Residue Replacements in a Designed Minibinder Against a PIN-Family Toxin Component

The target is the putative toxin-antitoxin system toxin component, PIN family, from Candidatus Altarchaeota; the sequence shown may be one domain of it.

Target sequence: MVTVVVDTNLFIAGRFNTQSSSNKILDWVVEGTVSAVYSPQIKDENLFILQKVNPPRDFVDKIFKYYNCPHNTLVRPKKRTSACQDKSDNRYLEAAVEGGADYVISNDHHLLDIGEYCGVKILRPGEFTRKIQRKVVVE

Starting binder sequence: DEEEEDEVEELASNIAVNLFLLLAAVESGSSSRRIRRIIRRIIRLIRRLLSRRSYRKQWKPIRNGMVFVVRRIRRHRRQ

Structure prediction before any mutation:
């Protein structure tokens, strides 16, 4: 099963556009098509953002399921990194390495410019959705 | 093409993020200078989006998001 770290900004994009690749990725995690890795820091930031954007009930229920899916993993990274120029974004790389994720998914160019970190590839949401859809068709 | 779709979706995503930042800045009592800076960034991103051939599929959700944020700001200011 493919394992990802999702940049919390994808939750904002999905909240405002249910047709986005960002929202599709969230649906795939909840449905069990993809596994997610997150840290307490990532989770806390996401929940704070969701309170601010007052999402509709069905989106709230989706995020509740996201954080209660047994195929998702909470990690507490021990190693720190300064690989990303934006220090707040290093938390995604740290969680990805600790949790053995295959990808970090983000639209943030500071992360995207890294390309790959410790075997973890960094993709845009649309790049990831096309990669997964292509894999499912072949299998 | 796939690169155009990714670029348009990236622009739309960045607009959504900055709409959230605007709402958060207003609700936290940020300075007028900071709020205007975020608004200018949103306008710049919207102009970039509207210059793309395939912007139309992204526009309705963005407009609805802007309406949502404006309504929340107006309610906050009445408090």
């Amino acid at each position: 099963m493919v394992t990802v770290v999702v940049d919390t900004n994808l939750f904002i994009a999905g909240r405002f556009n249910t047709q986005s690749s960002s929202n599709k990725i969230l649906d795939w995690v909840v449905e069990g098509t993809v596994s997610a890795v997150y840290s307490p820091q990532i989770k806390d930031e996401n929940l704070f953002i969701l309170q601010k954007v007052n999402p509709p009930r069905d989106f709230v229920d989706k995020i509740f399921k996201y954080y209660n899916c047994p195929h998702n993993t909470l990690v507490r990274p021990k190693k720190r990194t300064s690989a990303c120029q934006d220090k707040s974004d290093n938390r995604y790389l740290e969680a990805a390495v600790e949790g053995g994720a295959d990808y970090v998914i983000s639209n943030d160019h500071h992360l995207l410019d890294i390309g790959e970190y410790c075997g973890v590839k960094i993709l845009r949401p649309g790049e990831f959705t096309r990669k997964i859809q292509r894999k499912v068709v072949v299998e | 093409d796939e690169e155009e779709e990714d670029e348009v979706e990236e622009l739309a995503s960045n607009i959504a993020v900055n709409l959230f930042l605007l709402l958060a800045a207003v609700e936290s009592g940020s300075s007028s200078r900071r709020i205007r800076r975020i608004i200018r960034r949103i306008i710049r991103l919207i102009r970039r989006l509207l210059s793309r051939r395939s912007y139309r599929k992204q526009w309705k959700p963005i407009r609805n998001g802007m309406v949502f944020v404006v309504r929340r700001i107006r309610r906050h200011r009445r408090q």

Every structure and every effect on binding described here was computed from models, and none has been tested by experiment.

1. Design 1 carried a single replacement, Asp6Lys. Asp6, on the binder's first helix, lay against the target's Arg124 and formed a salt bridge with the target's Arg130, although the like-charged Glu127 of the target was close by. Modeling suggested that, upon Asp6Lys, the binder lost much of its affinity for the target. The model could not place the new complex with confidence, so no contacts can be given for Lys6. A likely reason is repulsion, since a positive side chain replaced a negative one beside two arginines. The starting design remained the parent.

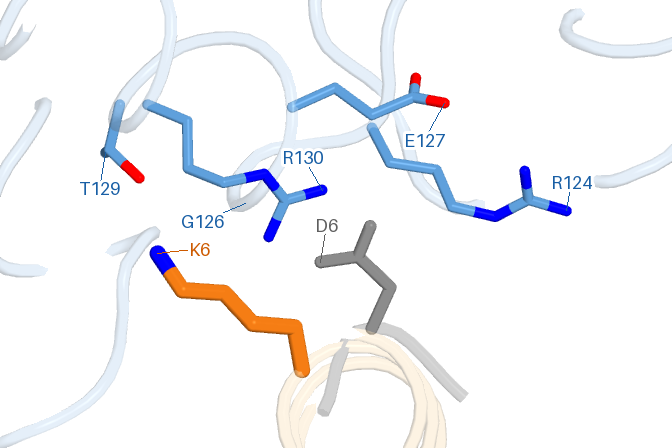
Asp6Lys is shown beside target residues Arg124, Glu127 and Arg130, with the old side chain in gray, the new one in orange and the target's residues in blue. In every panel, a dashed line is a polar contact in that particular model; a bond that most other predictions lack is treated as absent in the text.

2. Design 2 combined Asp6Gln + Glu9His + Gln58Asp. Asp6 had the contacts just described. Glu9, one helical turn further along, packed against the target's Ser20 and Ser21 and hydrogen-bonded to both the side chain and the backbone of Ser21. Gln58, on the third helix, hydrogen-bonded to the target's Asn17. The triple variant was expected to show far weaker binding than the parent. Again the complex had no dependable placement. Loss of the negative charge at position 6 may have contributed, but the three replacements cannot be separated. The parent was unchanged.

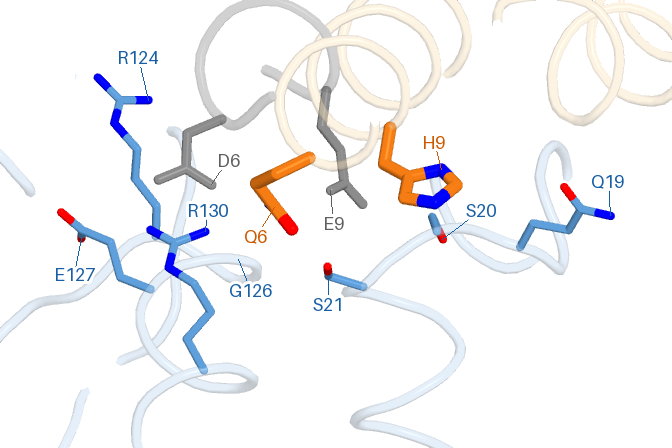
Asp6Gln and Glu9His are shown with target residues Ser20, Ser21, Arg124 and Arg130.

3. Design 3 made one replacement, Gly65Ala, on the third helix. Gly65 sat near the target's Phe16 but made only marginal contact with it. Predicted status of Gly65Ala: affinity improved over the parent. Ala65 now packed against Phe16. Elsewhere, the binder's Ser13 gained contact with the target's Asn107 and its Phe20 with the target's Phe48, while its Ala16 lost its packing on Phe16. The added methyl group probably helped by giving the aromatic ring a nonpolar surface to rest on. Gly65Ala was carried forward, and this design became the parent.

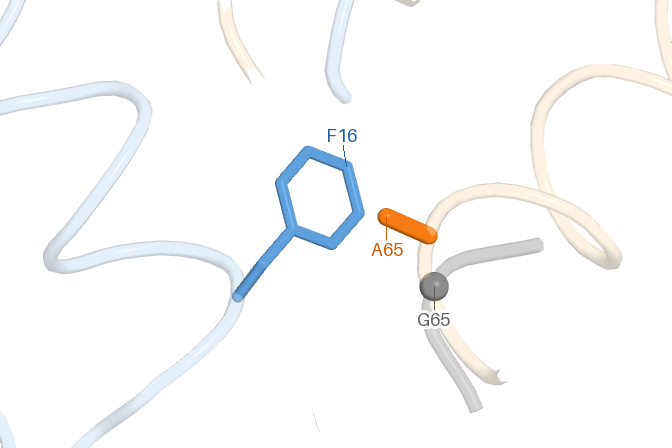
Gly65Ala is shown facing the target's Phe16.

4. Design 4 tried Ala16Ser + Ala65Phe. Ala16, on the first helix, made slight contact with the target's Ile12 and Phe16, and Ala65 packed against Phe16. With both replacements in place, binding to the target dropped, per the model. Ser16 kept only a slight contact with Ile12. Phe65 packed against both Ile12 and Phe16, but the binder's Val17 lost its contact with Ile12. The large ring may have gained its contacts at a neighbor's expense, though the effects of the two replacements cannot be told apart. The parent stayed as it was.

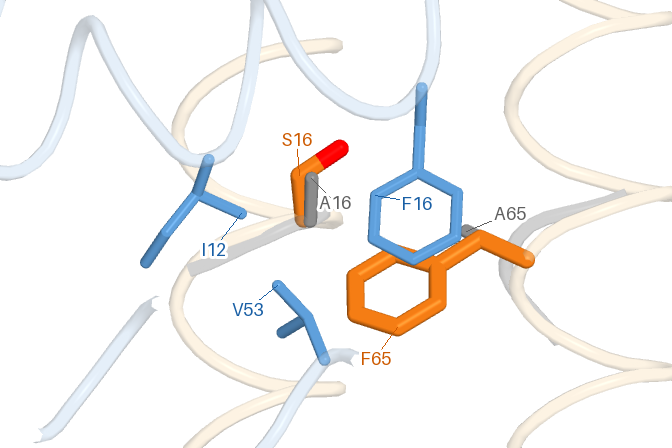
Ala16Ser and Ala65Phe are shown near target residues Ile12, Phe16 and Val53.

5. Design 5 joined Glu10Arg + Ala16Met, both on the first helix. Glu10 packed against the target's Asn107 and formed a salt bridge with its Arg124; Ala16 had only its slight contacts with Ile12 and Phe16. Modeling suggested that, upon Glu10Arg + Ala16Met, the binder gained affinity for the target. Arg10 kept the packing on Asn107 but not the salt bridge, while the binder's Asp6 gained one with Arg124. Met16 packed against Phe16, and Val17 lost its contact with Ile12. Methionine's longer nonpolar side chain may have covered Phe16 better, but the share owed to each replacement is unknown. Both were carried forward in the new parent.

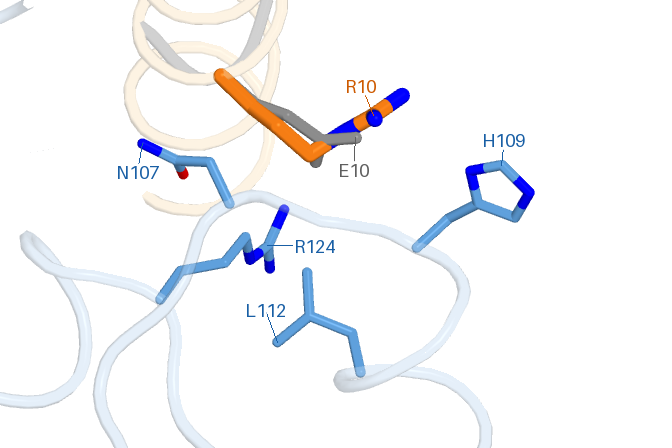
Glu10Arg is shown near target residues Asn107, His109, Leu112 and Arg124.

6. Design 6 paired Glu9Asp + Pro61Ile. Glu9 packed against the target's Ser20 and Ser21 and hydrogen-bonded to the side chain and backbone of Ser21. Pro61, on the third helix, packed against the target's Asn17. The double variant was predicted to bind far more weakly than the parent. No trustworthy placement emerged, so the new contacts are unknown. Aspartate is one carbon shorter than glutamate and may have failed to reach Ser21, but Pro61Ile could equally have been responsible. The parent was retained.

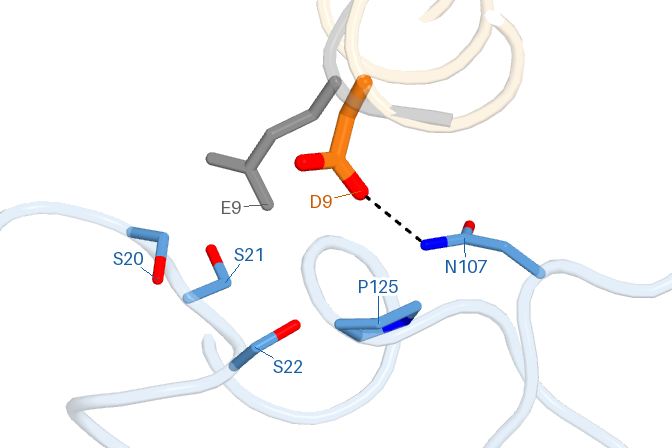
Glu9Asp is shown among target residues Ser20, Ser21, Ser22 and Asn107.

7. Design 7 held Asp6Glu + Asn14His. In this parent, Asp6 packed against the target's Arg124 and Gly126 and formed salt bridges with Arg124 and Arg130, still close to the like-charged Glu127. Asn14 made little contact with the target's Asn107. Predicted status of Asp6Glu + Asn14His: affinity greatly diminished versus the parent. The complex could not be placed reliably. Since glutamate keeps the negative charge, charge loss cannot be the explanation; its extra length may have fitted poorly, or His14 may have been at fault. The parent did not change.

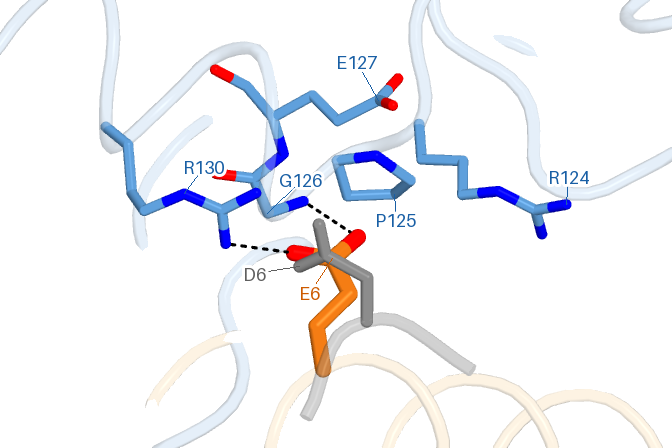
Asp6Glu is shown beside target residues Arg124, Gly126, Glu127 and Arg130.

8. Design 8 brought together Asp6Ala + Leu23His + Ala65Val. Asp6 held its two salt bridges with the target's arginines, Leu23 on the first helix came only marginally near the target's Lys52, and Ala65 packed against Phe16. With all three replacements, binding to the target fell sharply, per the model. Once more there was no confident arrangement to inspect. Alanine cannot form a salt bridge, which may account for part of the loss, but the other two replacements may also have mattered. The parent was kept.

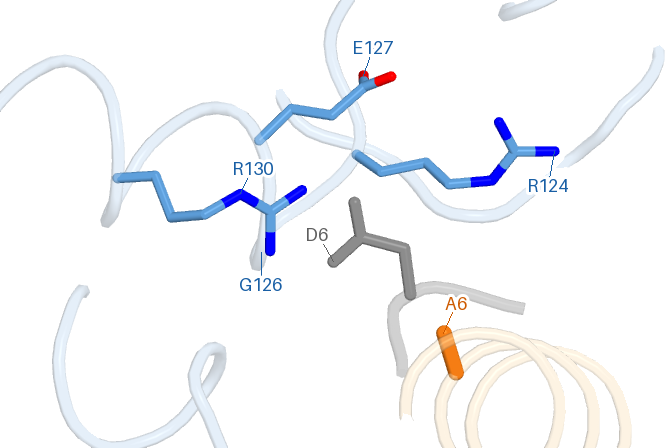
Asp6Ala is shown near target residues Arg124, Gly126, Glu127 and Arg130.

9. Design 9 contained Asp6Asn + Leu23Phe. The old residues had the contacts given for the previous design: two salt bridges from Asp6, and a marginal approach to Lys52 from Leu23. Modeling suggested that, upon Asp6Asn + Leu23Phe, the binder lost much of its affinity for the target. Asn6 packed against Gly126 and Glu127 and hydrogen-bonded to Arg130, but both salt bridges were gone. Phe23 still made little contact with Lys52. The binder's Glu5 gained a salt bridge with Arg130 as its Glu2 lost one, and Ser13 and Phe20 lost their contacts with Asn107 and Phe48. Asparagine is close to aspartate in size, so the missing charge is the likelier problem at position 6. The parent stood.

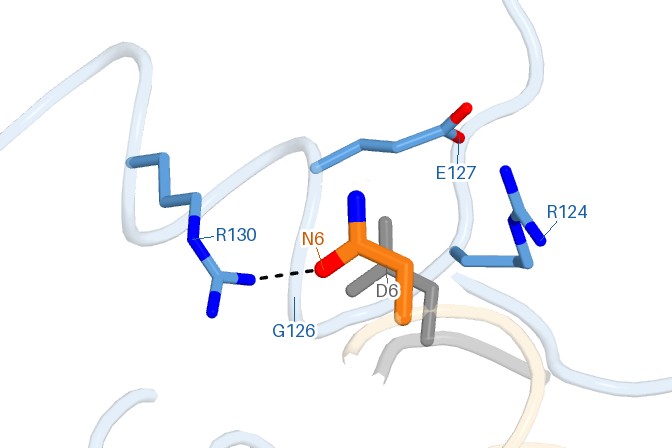
Asp6Asn is shown with target residues Arg124, Gly126, Glu127 and Arg130.

10. Design 10 tested Asp6Leu alone, again replacing the residue that bridged Arg124 and Arg130. The Asp6Leu variant was predicted to show weaker binding than the parent. Leu6 packed against Arg124, Gly126, Glu127 and Arg130, more residues than aspartate had touched, and the binder's Glu5 formed a salt bridge with Arg130. Against this, Glu9 lost its packing on Ser20, and Ser13 lost its packing on Asn107. The probable reason is that a nonpolar side chain, however well packed, could not satisfy charged neighbors as aspartate did. The parent was not replaced.

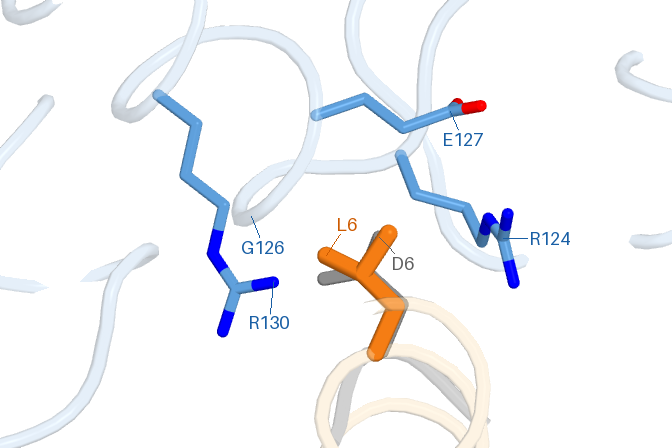
Asp6Leu is shown among target residues Arg124, Gly126, Glu127 and Arg130.

11. Design 11 combined Ser13Asp + Phe20Val + Ala24Ile, all on the first helix. Ser13 packed against and hydrogen-bonded to the target's Asn107. Phe20 packed against Ile12, Phe48, Ile49, Lys52 and Val53 of the target, and Ala24 had no lasting contact. Predicted status of the three replacements: affinity improved over the parent. Asp13 hydrogen-bonded to the target's Ser22 and Asn107 and packed against its Ala13. Val20 kept only Ile12 and Val53, while Ile24 packed against Lys52. The binder's Val17 regained Ile12, and its Asn14 hydrogen-bonded to the backbone of Asn107. Aspartate's polarity suits Ser22 and Asn107, but no single replacement can be credited. All three were carried forward, making this the parent.

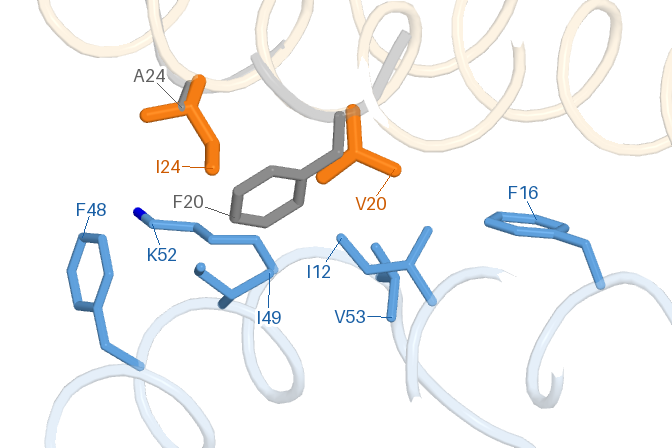
Phe20Val and Ala24Ile are shown near target residues Ile12, Phe48, Lys52 and Val53.

12. Design 12 introduced Phe68Tyr + Arg72Ser on the third helix. Phe68 packed against the target's Phe16, Val53 and Asn54, and Arg72 hydrogen-bonded to the backbone of Lys52. With this pair, binding to the target held about steady, per the model. Tyr68 kept all three packing contacts and added a hydrogen bond to the backbone of Lys52, while Ser72 made no steady contact. Tyrosine's hydroxyl group probably made up for the hydrogen bond lost with Arg72. With no predicted gain, the replacements were not carried forward.

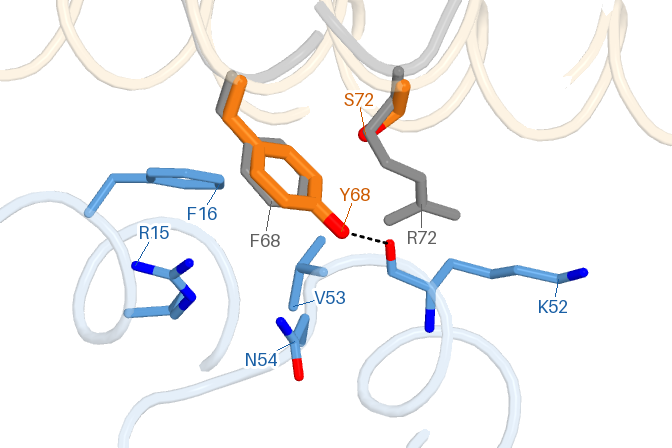
Phe68Tyr and Arg72Ser are shown near target residues Phe16, Lys52, Val53 and Asn54.

13. Design 13 made the single replacement Asp13Pro. Asp13 packed against the target's Ala13 and hydrogen-bonded to its Ser22 and Asn107. Modeling suggested that, upon Asp13Pro, the binder lost much of its affinity for the target. Pro13 packed against Ala13 and Asn107, but both hydrogen bonds disappeared, and the binder's Asp6 lost its packing on Gly126. Proline is also poorly suited to the middle of a helix, which may explain the size of the loss. The parent was unaltered.

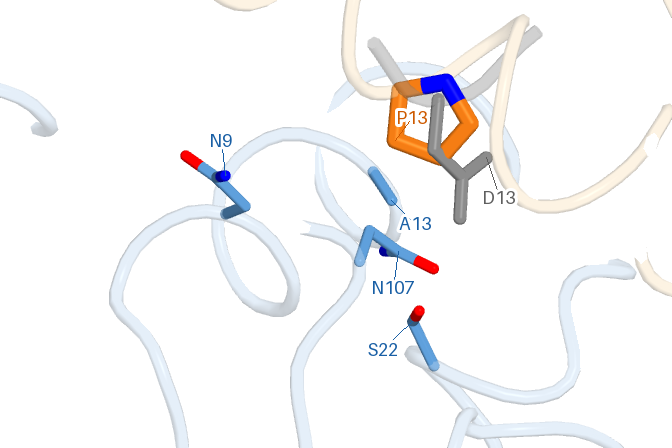
Asp13Pro is shown beside target residues Asn9, Ala13, Ser22 and Asn107.

14. Design 14 placed two aromatic rings at once, Val17Phe + Ala65Phe. Val17 packed against the target's Asn9 and Ile12, and Ala65 against Phe16. The double variant was expected to bind far more weakly than the parent. Phe17 kept Asn9 but lost Ile12; Phe65 packed against Phe16 and Val53. Gln58 of the binder gained a hydrogen bond to Asn17, while Glu2 lost a salt bridge with Arg134. Two bulky rings may have been too much for a closely packed surface, though which one did the harm is unclear. The parent was kept.

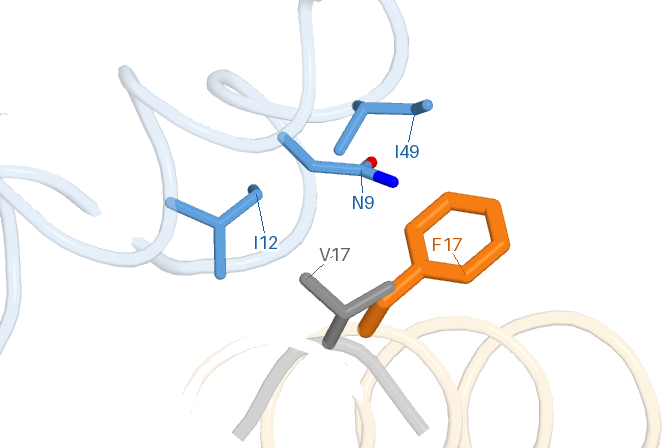
Val17Phe is shown near target residues Asn9, Ile12 and Ile49.

15. Design 15 shortened two acidic side chains with Asp6Gly + Glu9Asp. In this parent, Asp6 packed against Arg124 and Gly126 and formed a salt bridge with Arg130, while Glu9 packed against Ser21 and hydrogen-bonded to its side chain and backbone. Predicted status of Asp6Gly + Glu9Asp: affinity greatly diminished versus the parent. Neither new residue held a steady contact. The binder's Glu2 and Glu3 also lost salt bridges, with Arg134 and Arg124 respectively. Reduced reach is the likely cause, with glycine having no side chain at all, but the two losses cannot be apportioned. The parent remained in place.

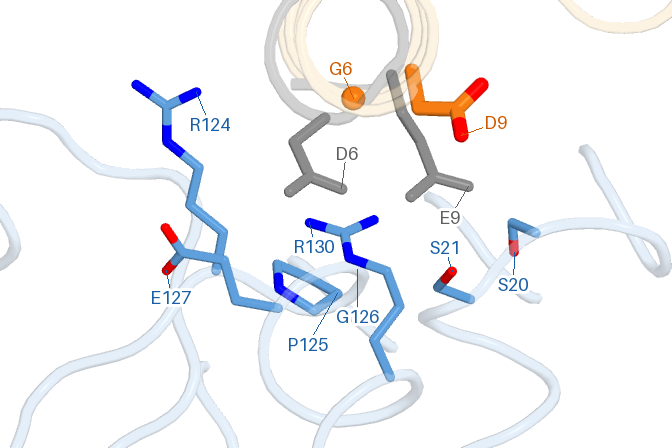
Asp6Gly and Glu9Asp are shown near target residues Ser20, Ser21, Arg124 and Arg130.

16. Design 16 carried Glu7Asp + Leu23Tyr + Arg72Lys. Glu7, on the first helix, formed a salt bridge with the target's Arg124; Leu23 was marginal to Lys52; Arg72 hydrogen-bonded to the backbone of Lys52. With the three replacements, binding to the target stayed about level, per the model. Asp7 and Tyr23 made only slight contact with Arg124 and Lys52, and Lys72 came only marginally near Lys52 and Asn54. The binder's Glu27 gained packing on Lys52. Other acids near Arg124 may have cushioned the loss at position 7. The parent was retained.

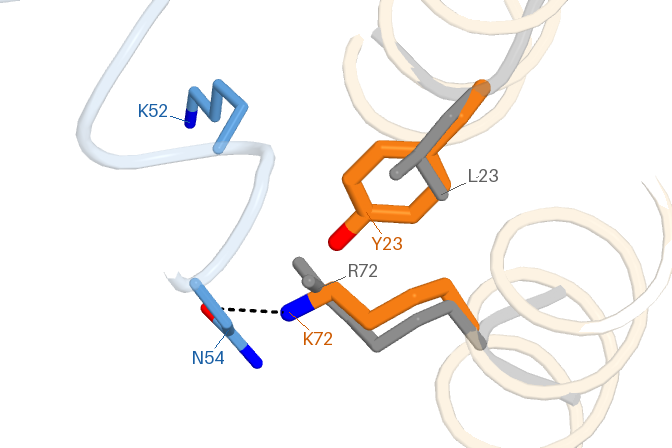
Leu23Tyr and Arg72Lys are shown near target residues Lys52 and Asn54.

17. Design 17 paired Arg10Phe + Pro61Asp. Arg10 packed against the target's Asn107 and Arg124, and Pro61 against its Asn17. Modeling suggested that, upon Arg10Phe + Pro61Asp, the binder lost much of its affinity for the target. Yet Phe10 packed against the same two residues, and Asp61 packed against Phe16 and Asn17 and hydrogen-bonded to Asn17. The binder's Glu3 lost its salt bridge with Arg124, and Asp6 its packing there. These contacts do not fully explain so large a drop. The parent went forward unchanged.

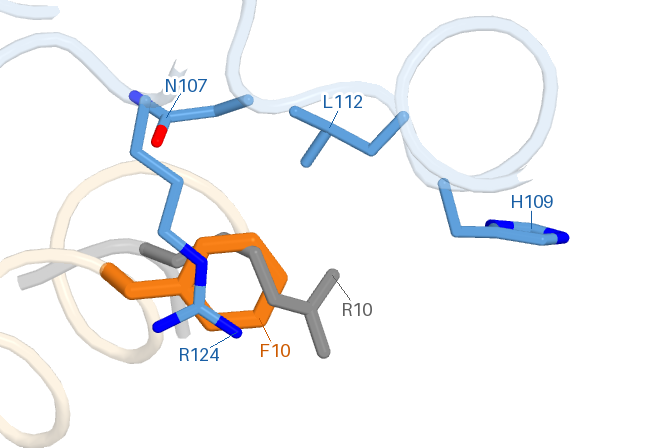
Arg10Phe is shown near target residues Asn107, His109, Leu112 and Arg124.

18. Design 18 combined Glu9Arg + Asp13Asn. Glu9 held Ser21 through packing and hydrogen bonds, and Asp13 hydrogen-bonded to Ser22 and Asn107 while packing against the target's Ala13. The double variant was predicted to show far weaker binding than the parent. Arg9 lost Ser21 and ended near the like-charged Arg130. Asn13 kept Asn107 but lost Ser22 and Ala13, and the binder's Glu2 and Glu3 lost salt bridges with Arg134 and Arg124. Repulsion between Arg9 and Arg130 is a plausible cause, though Asp13Asn may have contributed. The parent held its place.

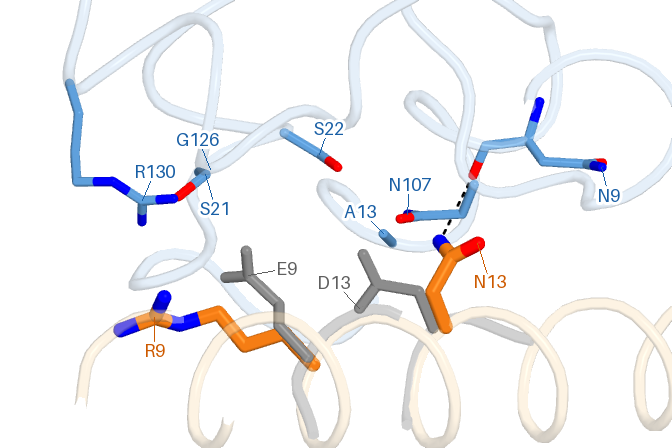
Glu9Arg and Asp13Asn are shown near target residues Ser21, Ser22, Asn107 and Arg130.

19. Design 19 joined Arg10Gln + Phe68Tyr. Arg10 packed against Asn107 and Arg124, and Phe68 against Phe16, Val53 and Asn54. Predicted status of Arg10Gln + Phe68Tyr: affinity about the same as the parent's. Gln10 kept both packing contacts and added hydrogen bonds to Arg124 and to the backbone of Asn107. Tyr68 hydrogen-bonded to the backbone of Val53 but lost Asn54, and the binder's Asn14 lost its hydrogen bond to the backbone of Asn107. The new polar contacts were probably offset by those lost. The parent was not displaced.

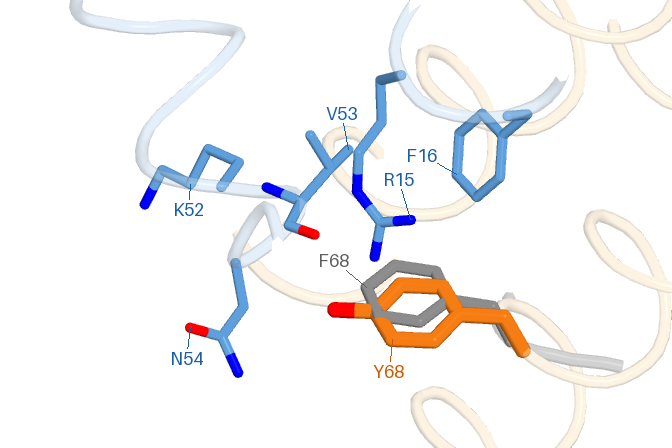
Phe68Tyr is shown near target residues Phe16, Lys52, Val53 and Asn54.

The best design overall was therefore design 11, which carried Glu10Arg, Ser13Asp, Ala16Met, Phe20Val, Ala24Ile and Gly65Ala relative to the start. Its predicted affinity was far better than that of the starting design.

Final binder sequence: DEEEEDEVERLADNIMVNLVLLLIAVESGSSSRRIRRIIRRIIRLIRRLLSRRSYRKQWKPIRNAMVFVVRRIRRHRRQ

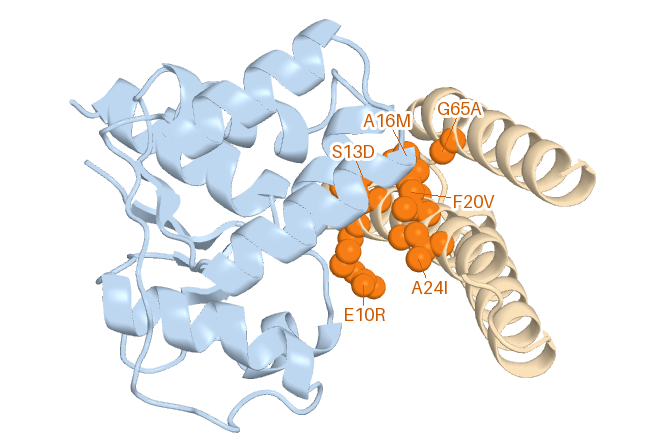
The whole final complex is shown with the target in pale blue, the binder in pale orange and the side chains that differ from the start as orange spheres.

What the predictions favor for this target is a first helix with an acidic, polar edge and a nonpolar face, supported by the third helix. Position 6 was the most demanding: aspartate served the target's Arg124 and Arg130, and all seven alternatives weakened predicted binding. Lysine and leucine did so alone; the others came with companions. Position 9 favored glutamate, which reached Ser21; aspartate, histidine and arginine all appeared in much weaker designs, though never alone. Position 13 favored a polar side chain for Ser22 and Asn107, with aspartate in the best design and proline clearly to be avoided.

Around Phe16 and Ile12, the predictions favored nonpolar side chains of fitting size. Alanine at position 65 helped by itself, whereas phenylalanine or valine there appeared only in weaker combinations. Methionine at 16 and valine at 17 and 20 belonged to the best design, but their separate contributions remain unresolved. Position 68 accepted phenylalanine or tyrosine.

Some positions were more forgiving. Position 10 accepted arginine or glutamine, while phenylalanine there failed only in company with Pro61Asp. Positions 7, 23 and 72 each tolerated a replacement within combinations that held steady. Proline at 61 is best kept for now, since both designs that changed it fared much worse, though neither tested it alone. Above all, the predictions advise against removing or reversing the negative charge facing Arg124 and Arg130, and against assuming that more packing contacts mean stronger binding.